User: The target is a PH domain-containing protein from an unclassified Streptomyces.

Target sequence: MIYIISRGYGRALLTPEGISFSGLLSRGRSIPWSDVIDIEKRHHTARSNQWWDLRLVRANGRPLTVPGAFTSNGYDPKFEAKYALLCQYWRRATS

Starting nanobody, numbered sequentially along the chain: EVQLVESGGGVVQPGGSLRLSCVASRIIVSERHMAWYRQTPGNQRDWLATILSNGNTYYADSVKGRFTVSRDNAKNTVYLQMNSLRPEDTALYYCRDALRDYWGQGTLVTVSS

Predicted starting complex, target first:
């Protein structure tokens, strides 16, 4: 079963086996769920701007930002749904 | 209800050491991915270390070589040994069961110069 999370040009493809990234900066990367050890919601501030994104904490390598999953709003139900779905795929694969 | 109770926080001089404990109830820590996070005021929680159910350990670059995560399965307890502490390690430290999305209430570590 396959699902796509996206916003703008960023996309992440969710499968039972893992997550694949596409977008300007994340071309072709594929991560098995076994490499994911946690999923974080991150809040960022810079000058007068703020945004939230999702980040995979990995066993092998640096944490990776999930393309297509970000928001500039403190409350964004589409962003929360993307987080919930990402966690569902990950937890199902690692249980 | 799952409970994670952190302890062992306190005030310590730079260069000092502390060992934090996380005692779990209603889960078995050796069957879980257990993690330590910390949080400074006005900021989100930052990942520090994880011990997987298979015993493998992973660390953030900022603490690698100074912090060690371990567990004592007989006591159902996860530890964070923190050495060579710095003022920037001052934070509220949380234990987490990542697969079940549980958090403890935190224990405060203050590194005062």
């Amino acid at each position: 079963m396959i699902y796509i999370i996206s916003r703008g040009y960023g996309r992440a493809l969710l499968t039972p086996e893992g997550i694949s990234f596409s977008g300007l900066l994340s071309r072709g990367r594929s991560i098995p769920w076994s490499d994911v050890i946690d999923i974080e919601k991150r809040h960022h501030t810079a000058r007068s701007n703020q945004w939230w994104d999702l980040r995979l904490v990995r066993a092998n390598g640096r944490p990776l930002t999930v393309p297509g999953a970000f928001t500039s709003n403190g409350y964004d139900p589409k962003f929360e749904a993307k987080y919930a779905l990402l966690c569902q795929y990950w937890r199902r694969a690692t249980s | 209800e799952v409970q994670l109770v952190e302890s062992g926080g306190g005030v310590v001089q730079p260069g000092g050491s502390l060992r934090l404990s996380c005692v779990a109830s209603r889960i078995i820590v050796s069957e879980r991915h257990m993690a330590w996070y910390r949080q400074t005021p006005g900021n989100q929680r930052d990942w520090l270390a994880t011990i997987l159910s298979n015993g493998n350990t992973y660390y953030a670059d900022s603490v690698k070589g100074r912090f060690t995560v371990s567990r004592d399965n007989a006591k159902n307890t996860v530890y964070l040994q923190m050495n060579s502490l710095r003022p920037e390690d001052t934070a509220l430290y949380y234990c987490r069961d990542a697969l079940r999305d549980y958090w403890g209430q935190g224990t405060l570590v203050t590194v005062s110069s």

Expert: All structures and binding changes here are computed predictions, and none is confirmed by measurement.

User: With L52Y and Y58F, does the binder become less sticky toward the target?

Expert: Yes, it is predicted to be far less sticky. In the starting CDR2, Leu52 and Tyr58 rest against target Ile37, and Tyr58 also meets target Ala59. The variant has no reliable pose, and neither mutation can be blamed alone.

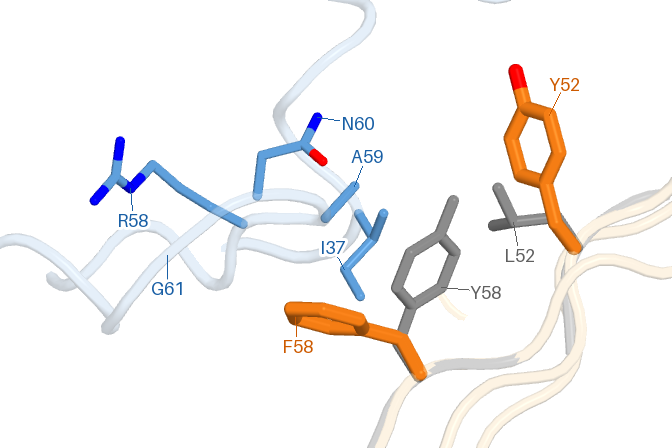
L52Y and Y58F near target Ile37 and Ala59, with old side chains gray, new ones orange and target residues blue. Only one of the repeated predictions is pictured each time, with dashes for its possible hydrogen bonds; the description keeps to bonds found in a majority of the models.

User: Suppose G55T and Y58R are introduced. What happens to binding?

Expert: It is predicted to weaken greatly. Binder Gly55 has no steady contact, while Tyr58 covers target Ile37 and Ala59. Charged arginine may suit that nonpolar patch poorly, but there is no dependable pose to check.

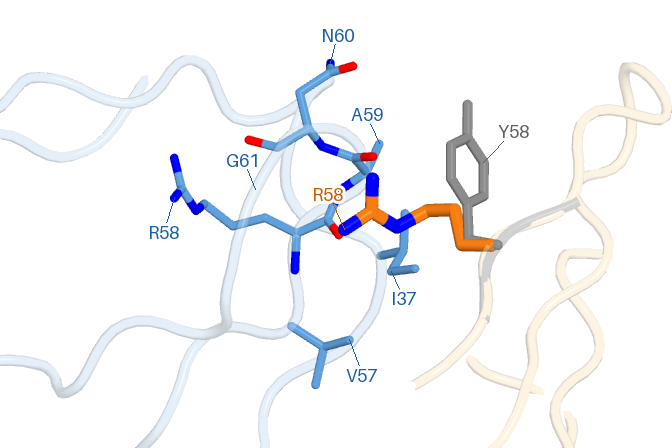
Y58R near target Ile37, Val57 and Ala59.

User: Estimate whether T57I, L99F and R100G together improve, impair or maintain binding.

Expert: They improve predicted binding, making this the parent for the next step. Binder Leu99 touches target Trp90, whereas Phe99 reaches Arg91 too, and binder His33 gains contact with target Thr94. Positions 57 and 100 make no steady contact either way. The broader ring may cover this helix better, though its contribution is not isolated.

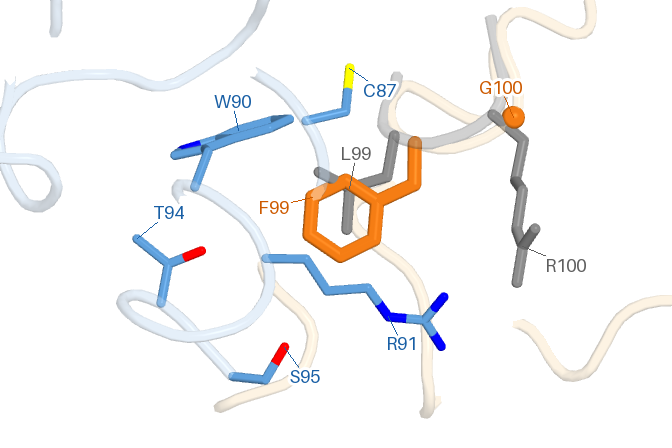
L99F and R100G near target Trp90 and Arg91.

User: Does I28T make the binder less sticky?

Expert: No, it is predicted to be about equally sticky, so the parent stays. Neither isoleucine nor threonine at this CDR1 position steadily touches the target.

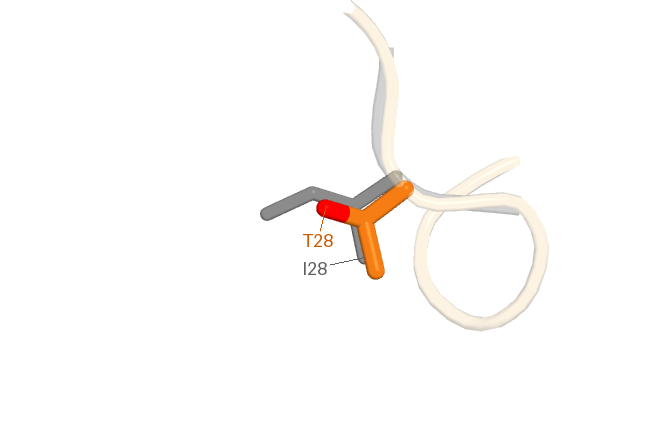
I28T, with no target residue close enough to draw.

User: What would happen to binding with D101E?

Expert: It is expected to weaken. Asp101 in CDR3 forms a salt bridge with target Lys41 and lies against Tyr83. Glu101 hydrogen-bonds to that tyrosine but pairs with target Arg91 instead, and binder His33 loses its packing against target Thr94. The extra methylene seems to put the charge in a less useful place.

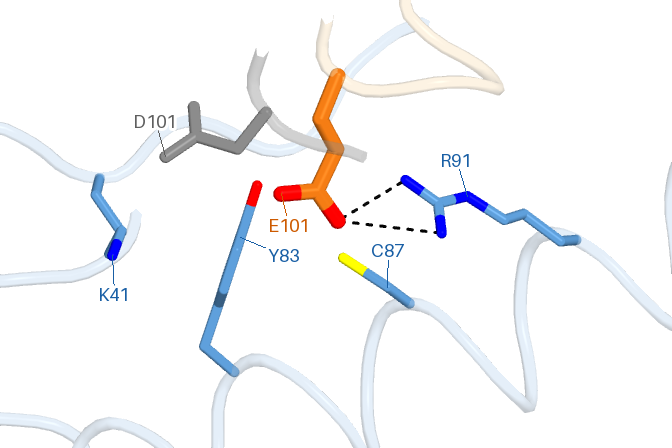
D101E among target Lys41, Tyr83 and Arg91.

User: Do R96K and F99E improve, impair or maintain binding?

Expert: They severely impair modelled binding, leaving no trustworthy pose. Binder Arg96 pairs with target Asp38 and hydrogen-bonds to the Ile39 backbone, while binder Phe99 covers target Trp90 and Arg91. Lysine may fail to reproduce arginine's forked bonding, and glutamate removes an aromatic surface.

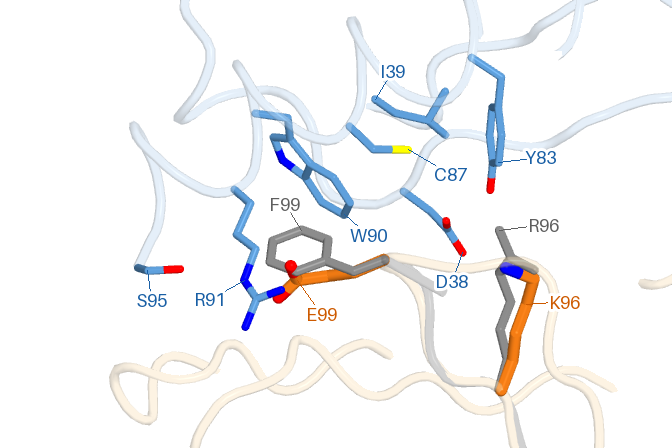
R96K and F99E near target Asp38, Ile39, Trp90 and Arg91.

User: With E31Q and R96Y, is the binder less sticky?

Expert: Yes, far less in the prediction, and its placement is uncertain. Binder Glu31 only grazes target Arg91, so the likelier cause is position 96, where tyrosine cannot supply the salt bridge to target Asp38.

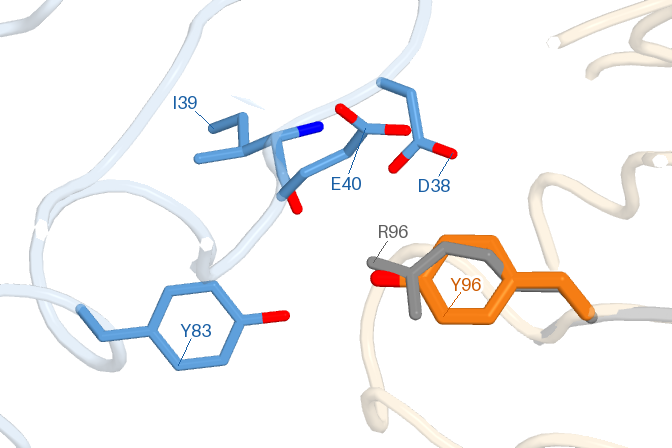
R96Y near target Asp38, Ile39 and Tyr83.

User: Suppose L52F is introduced. How does binding respond?

Expert: It is predicted to improve, and this becomes the parent. Binder Leu52 has no steady contact by this stage, but Phe52 touches target Ile37 and Thr94. The larger ring plausibly spans the gap between strand and helix, outweighing a lost hydrogen bond from binder Tyr37 to target Glu40.

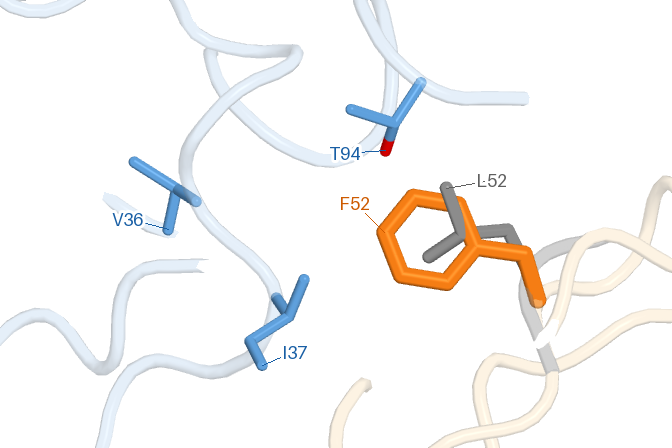
L52F beside target Val36, Ile37 and Thr94.

User: Estimate the effect of S53H on binding.

Expert: It impairs predicted binding. Binder Ser53 just brushes target Thr94 and Ser95, while His53 hydrogen-bonds to the Thr94 backbone and leans on Ser95. These added contacts do not explain the decline.

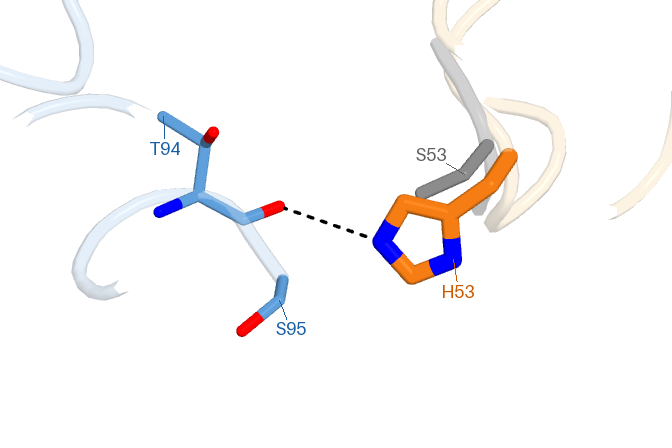
S53H beside target Thr94 and Ser95.

User: Does F99E alone make the binder less sticky?

Expert: Yes, it is modelled as less sticky. Binder Glu99 gains a salt bridge with target Arg91 but gives up phenylalanine's contact with Trp90. Covering the tryptophan appears to matter more than pairing the charge.

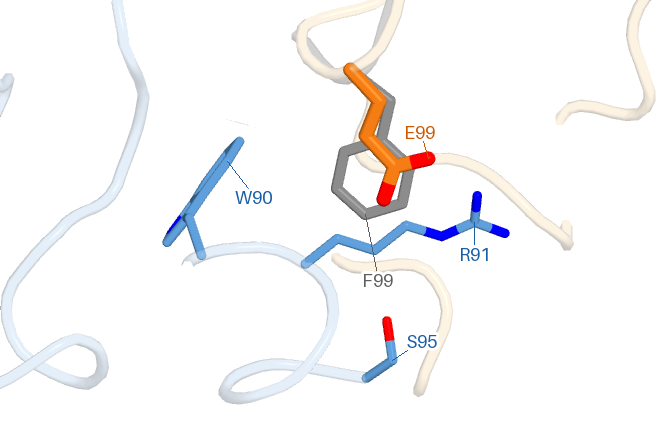
F99E beside target Trp90 and Arg91.

User: What happens to binding if Y58S is introduced?

Expert: It is expected to weaken. Binder Tyr58 covers target Ile37 and Ala59, whereas serine scarcely reaches Ile37. New hydrogen bonds from binder Thr50 and Ser53 apparently cannot make up for the missing ring.

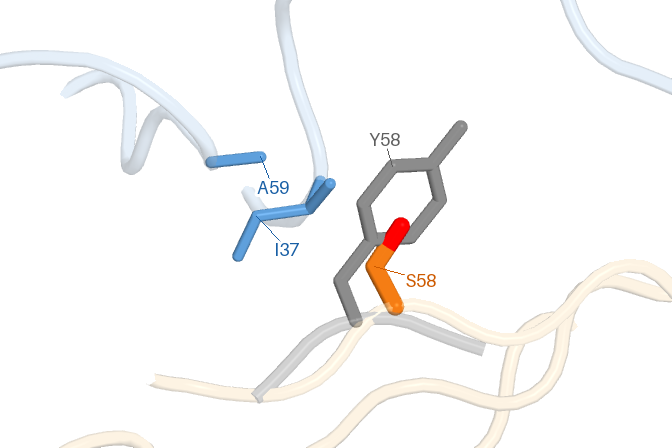
Y58S beside target Ile37 and Ala59.

User: Estimate whether T50L with F99K improves, impairs or maintains binding.

Expert: The pair sharply impairs computed binding, and no convincing pose emerges. Binder Thr50 lightly touches target Ile37, where leucine might crowd, and Lys99 would swap the ring on target Trp90 for a positive charge near Arg91. Either could be responsible.

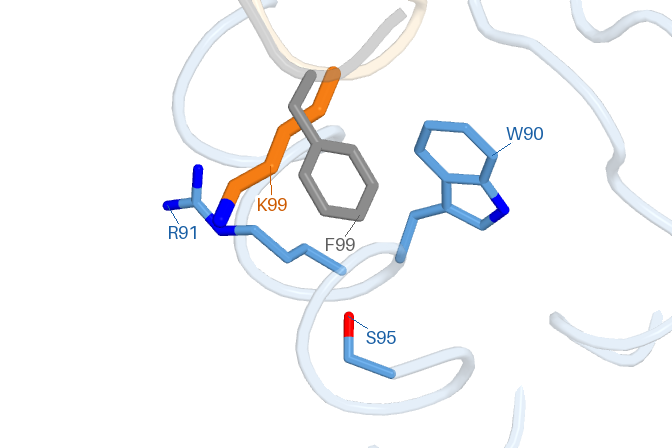
F99K near target Trp90 and Arg91.

User: With H33T, F52W and F99E, does the binder lose stickiness?

Expert: Yes, the predicted loss is large, with no reliable pose. All three parent residues touch the target helix carrying Trp90, Arg91 and Thr94. F99E is unfavorable alone, and the other mutations may add to that, but their shares are unknown.

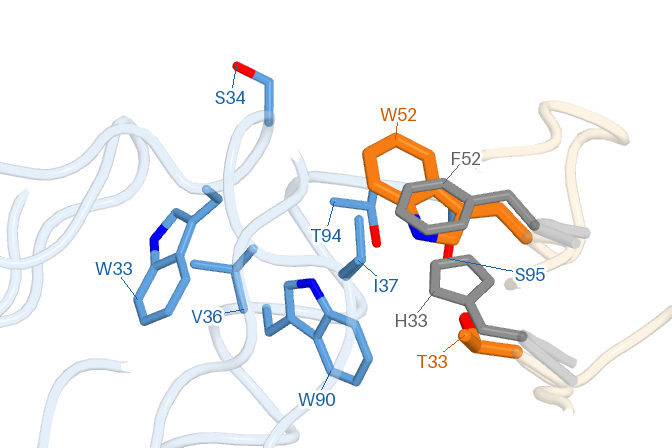
F52W and H33T near target Ile37, Trp90 and Thr94.

User: Suppose the mutation is H33I. What happens?

Expert: Predicted binding weakens greatly. His33 in CDR1 lies against target Trp90 and Thr94 and hydrogen-bonds to the latter, while isoleucine keeps only Trp90. Binder Phe99 also loses that tryptophan, although Phe52 gains it and binder Arg45 pairs with target Glu40. A flat, polar ring seems to fit here better than a branched hydrocarbon.

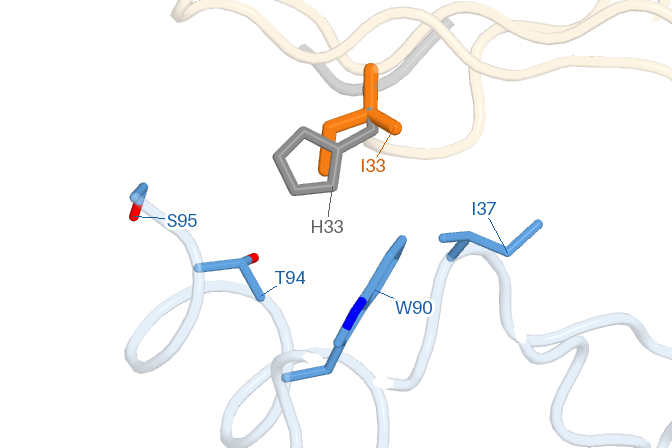
H33I near target Trp90 and Thr94.

User: Does D101Q improve, impair or maintain binding?

Expert: It impairs modelled binding. Binder Gln101 still rests on target Tyr83 but, being neutral, loses the salt bridge to Lys41. D101E loses the same bridge, which suggests that this particular pairing matters.

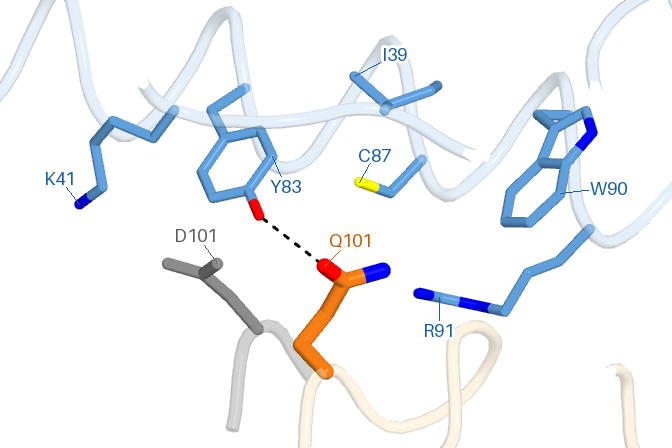
D101Q near target Lys41 and Tyr83.

User: With R32Q and S53T, does the binder become less sticky?

Expert: No, it is predicted to be stickier, and it becomes the parent. Binder position 32 still lacks a steady contact, and Thr53, like serine, only skims target Thr94 and Ser95. Binder Thr50 gains a hydrogen bond to the backbone of target Ile37, so the benefit may be indirect, and neither mutation can take sole credit.

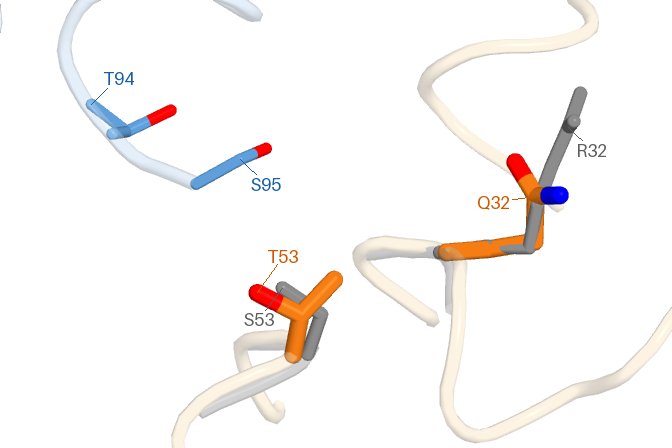
S53T and R32Q, with target Thr94 and Ser95.

User: Suppose H33F, Y58R and F99L go in together. What happens to binding?

Expert: It is expected to weaken. Binder Phe33 touches target Trp90, Arg91 and Thr94 but lacks histidine's hydrogen bond, while Leu99 keeps the parent's partners. Binder Arg58 leaves target Ile37 and Ala59 to bond with the Ser34 backbone. Binder Thr53 gains a hydrogen bond, but framework Tyr37 and Gln44 lose contacts along the target strand, so several causes are possible.

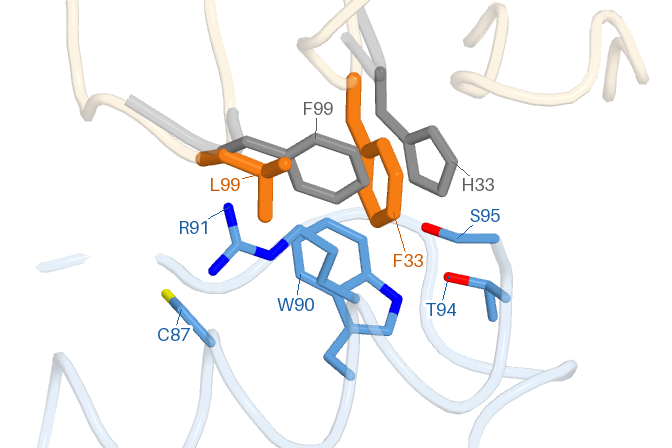
H33F and F99L near target Trp90, Arg91 and Thr94.

User: Estimate how F52V with A98P affects binding.

Expert: Together they impair predicted binding. Binder Pro98 adds target Asp38 to alanine's contact with Trp90, while the smaller Val52 keeps target Ile37 but loses Thr94. Binder His33 also loses Thr94, and Thr50 loses its backbone hydrogen bond, though both now lean on target Ile37. Letting go of the helix end may be the cost.

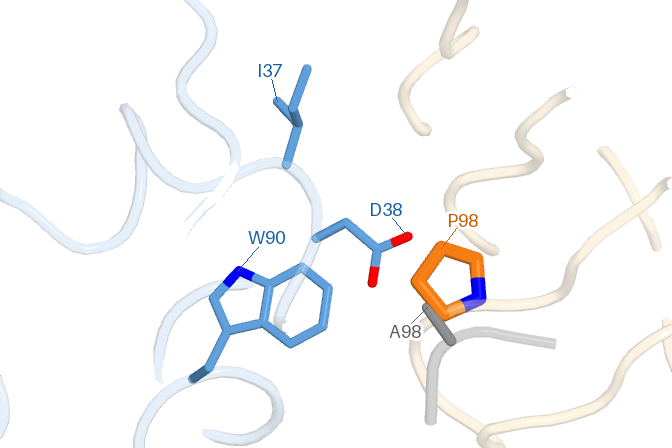
A98P near target Ile37, Asp38 and Trp90.

User: Which design comes out best overall?

Expert: The one carrying R32Q, L52F, S53T, T57I, L99F and R100G. It is predicted to bind far better than the start, with moderate confidence in its interface.

Its sequence is: EVQLVESGGGVVQPGGSLRLSCVASRIIVSEQHMAWYRQTPGNQRDWLATIFTNGNIYYADSVKGRFTVSRDNAKNTVYLQMNSLRPEDTALYYCRDAFGDYWGQGTLVTVSS

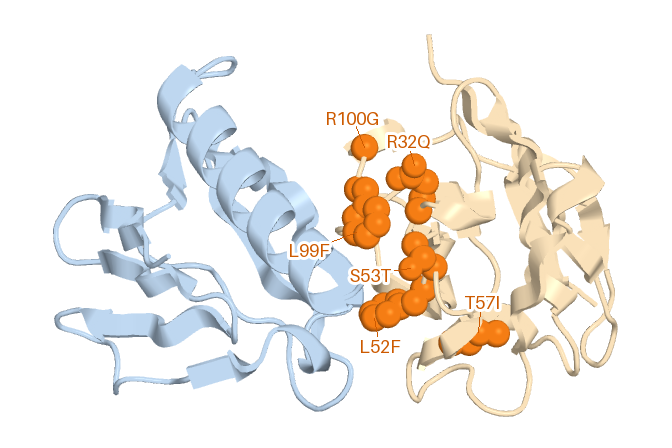
The final complex, with the target pale blue, the binder pale orange and side chains that differ from the start as orange spheres.

User: What does this target want from a binder?

Expert: The predictions favor rings over its nonpolar surfaces: binder Phe52 on target Ile37 and Thr94, binder Tyr58 on target Ile37 and Ala59, and binder Phe99 on target Trp90 and Arg91. At binder position 33 they favor histidine, which both covers target Trp90 and hydrogen-bonds to Thr94.

They also favor precisely placed charges, with binder Asp101 facing target Lys41 and binder Arg96 facing target Asp38, although Arg96 is only ever changed alongside another residue. Framework Tyr37, Gln44 and Trp47 line the target's strands, but no step probes them.

The changes to avoid in the binder are glutamate at 99, serine at 58, isoleucine at 33, histidine at 53, and lengthening or neutralizing Asp101. In these models, a new hydrogen bond or salt bridge does not make up for uncovering the nonpolar patches.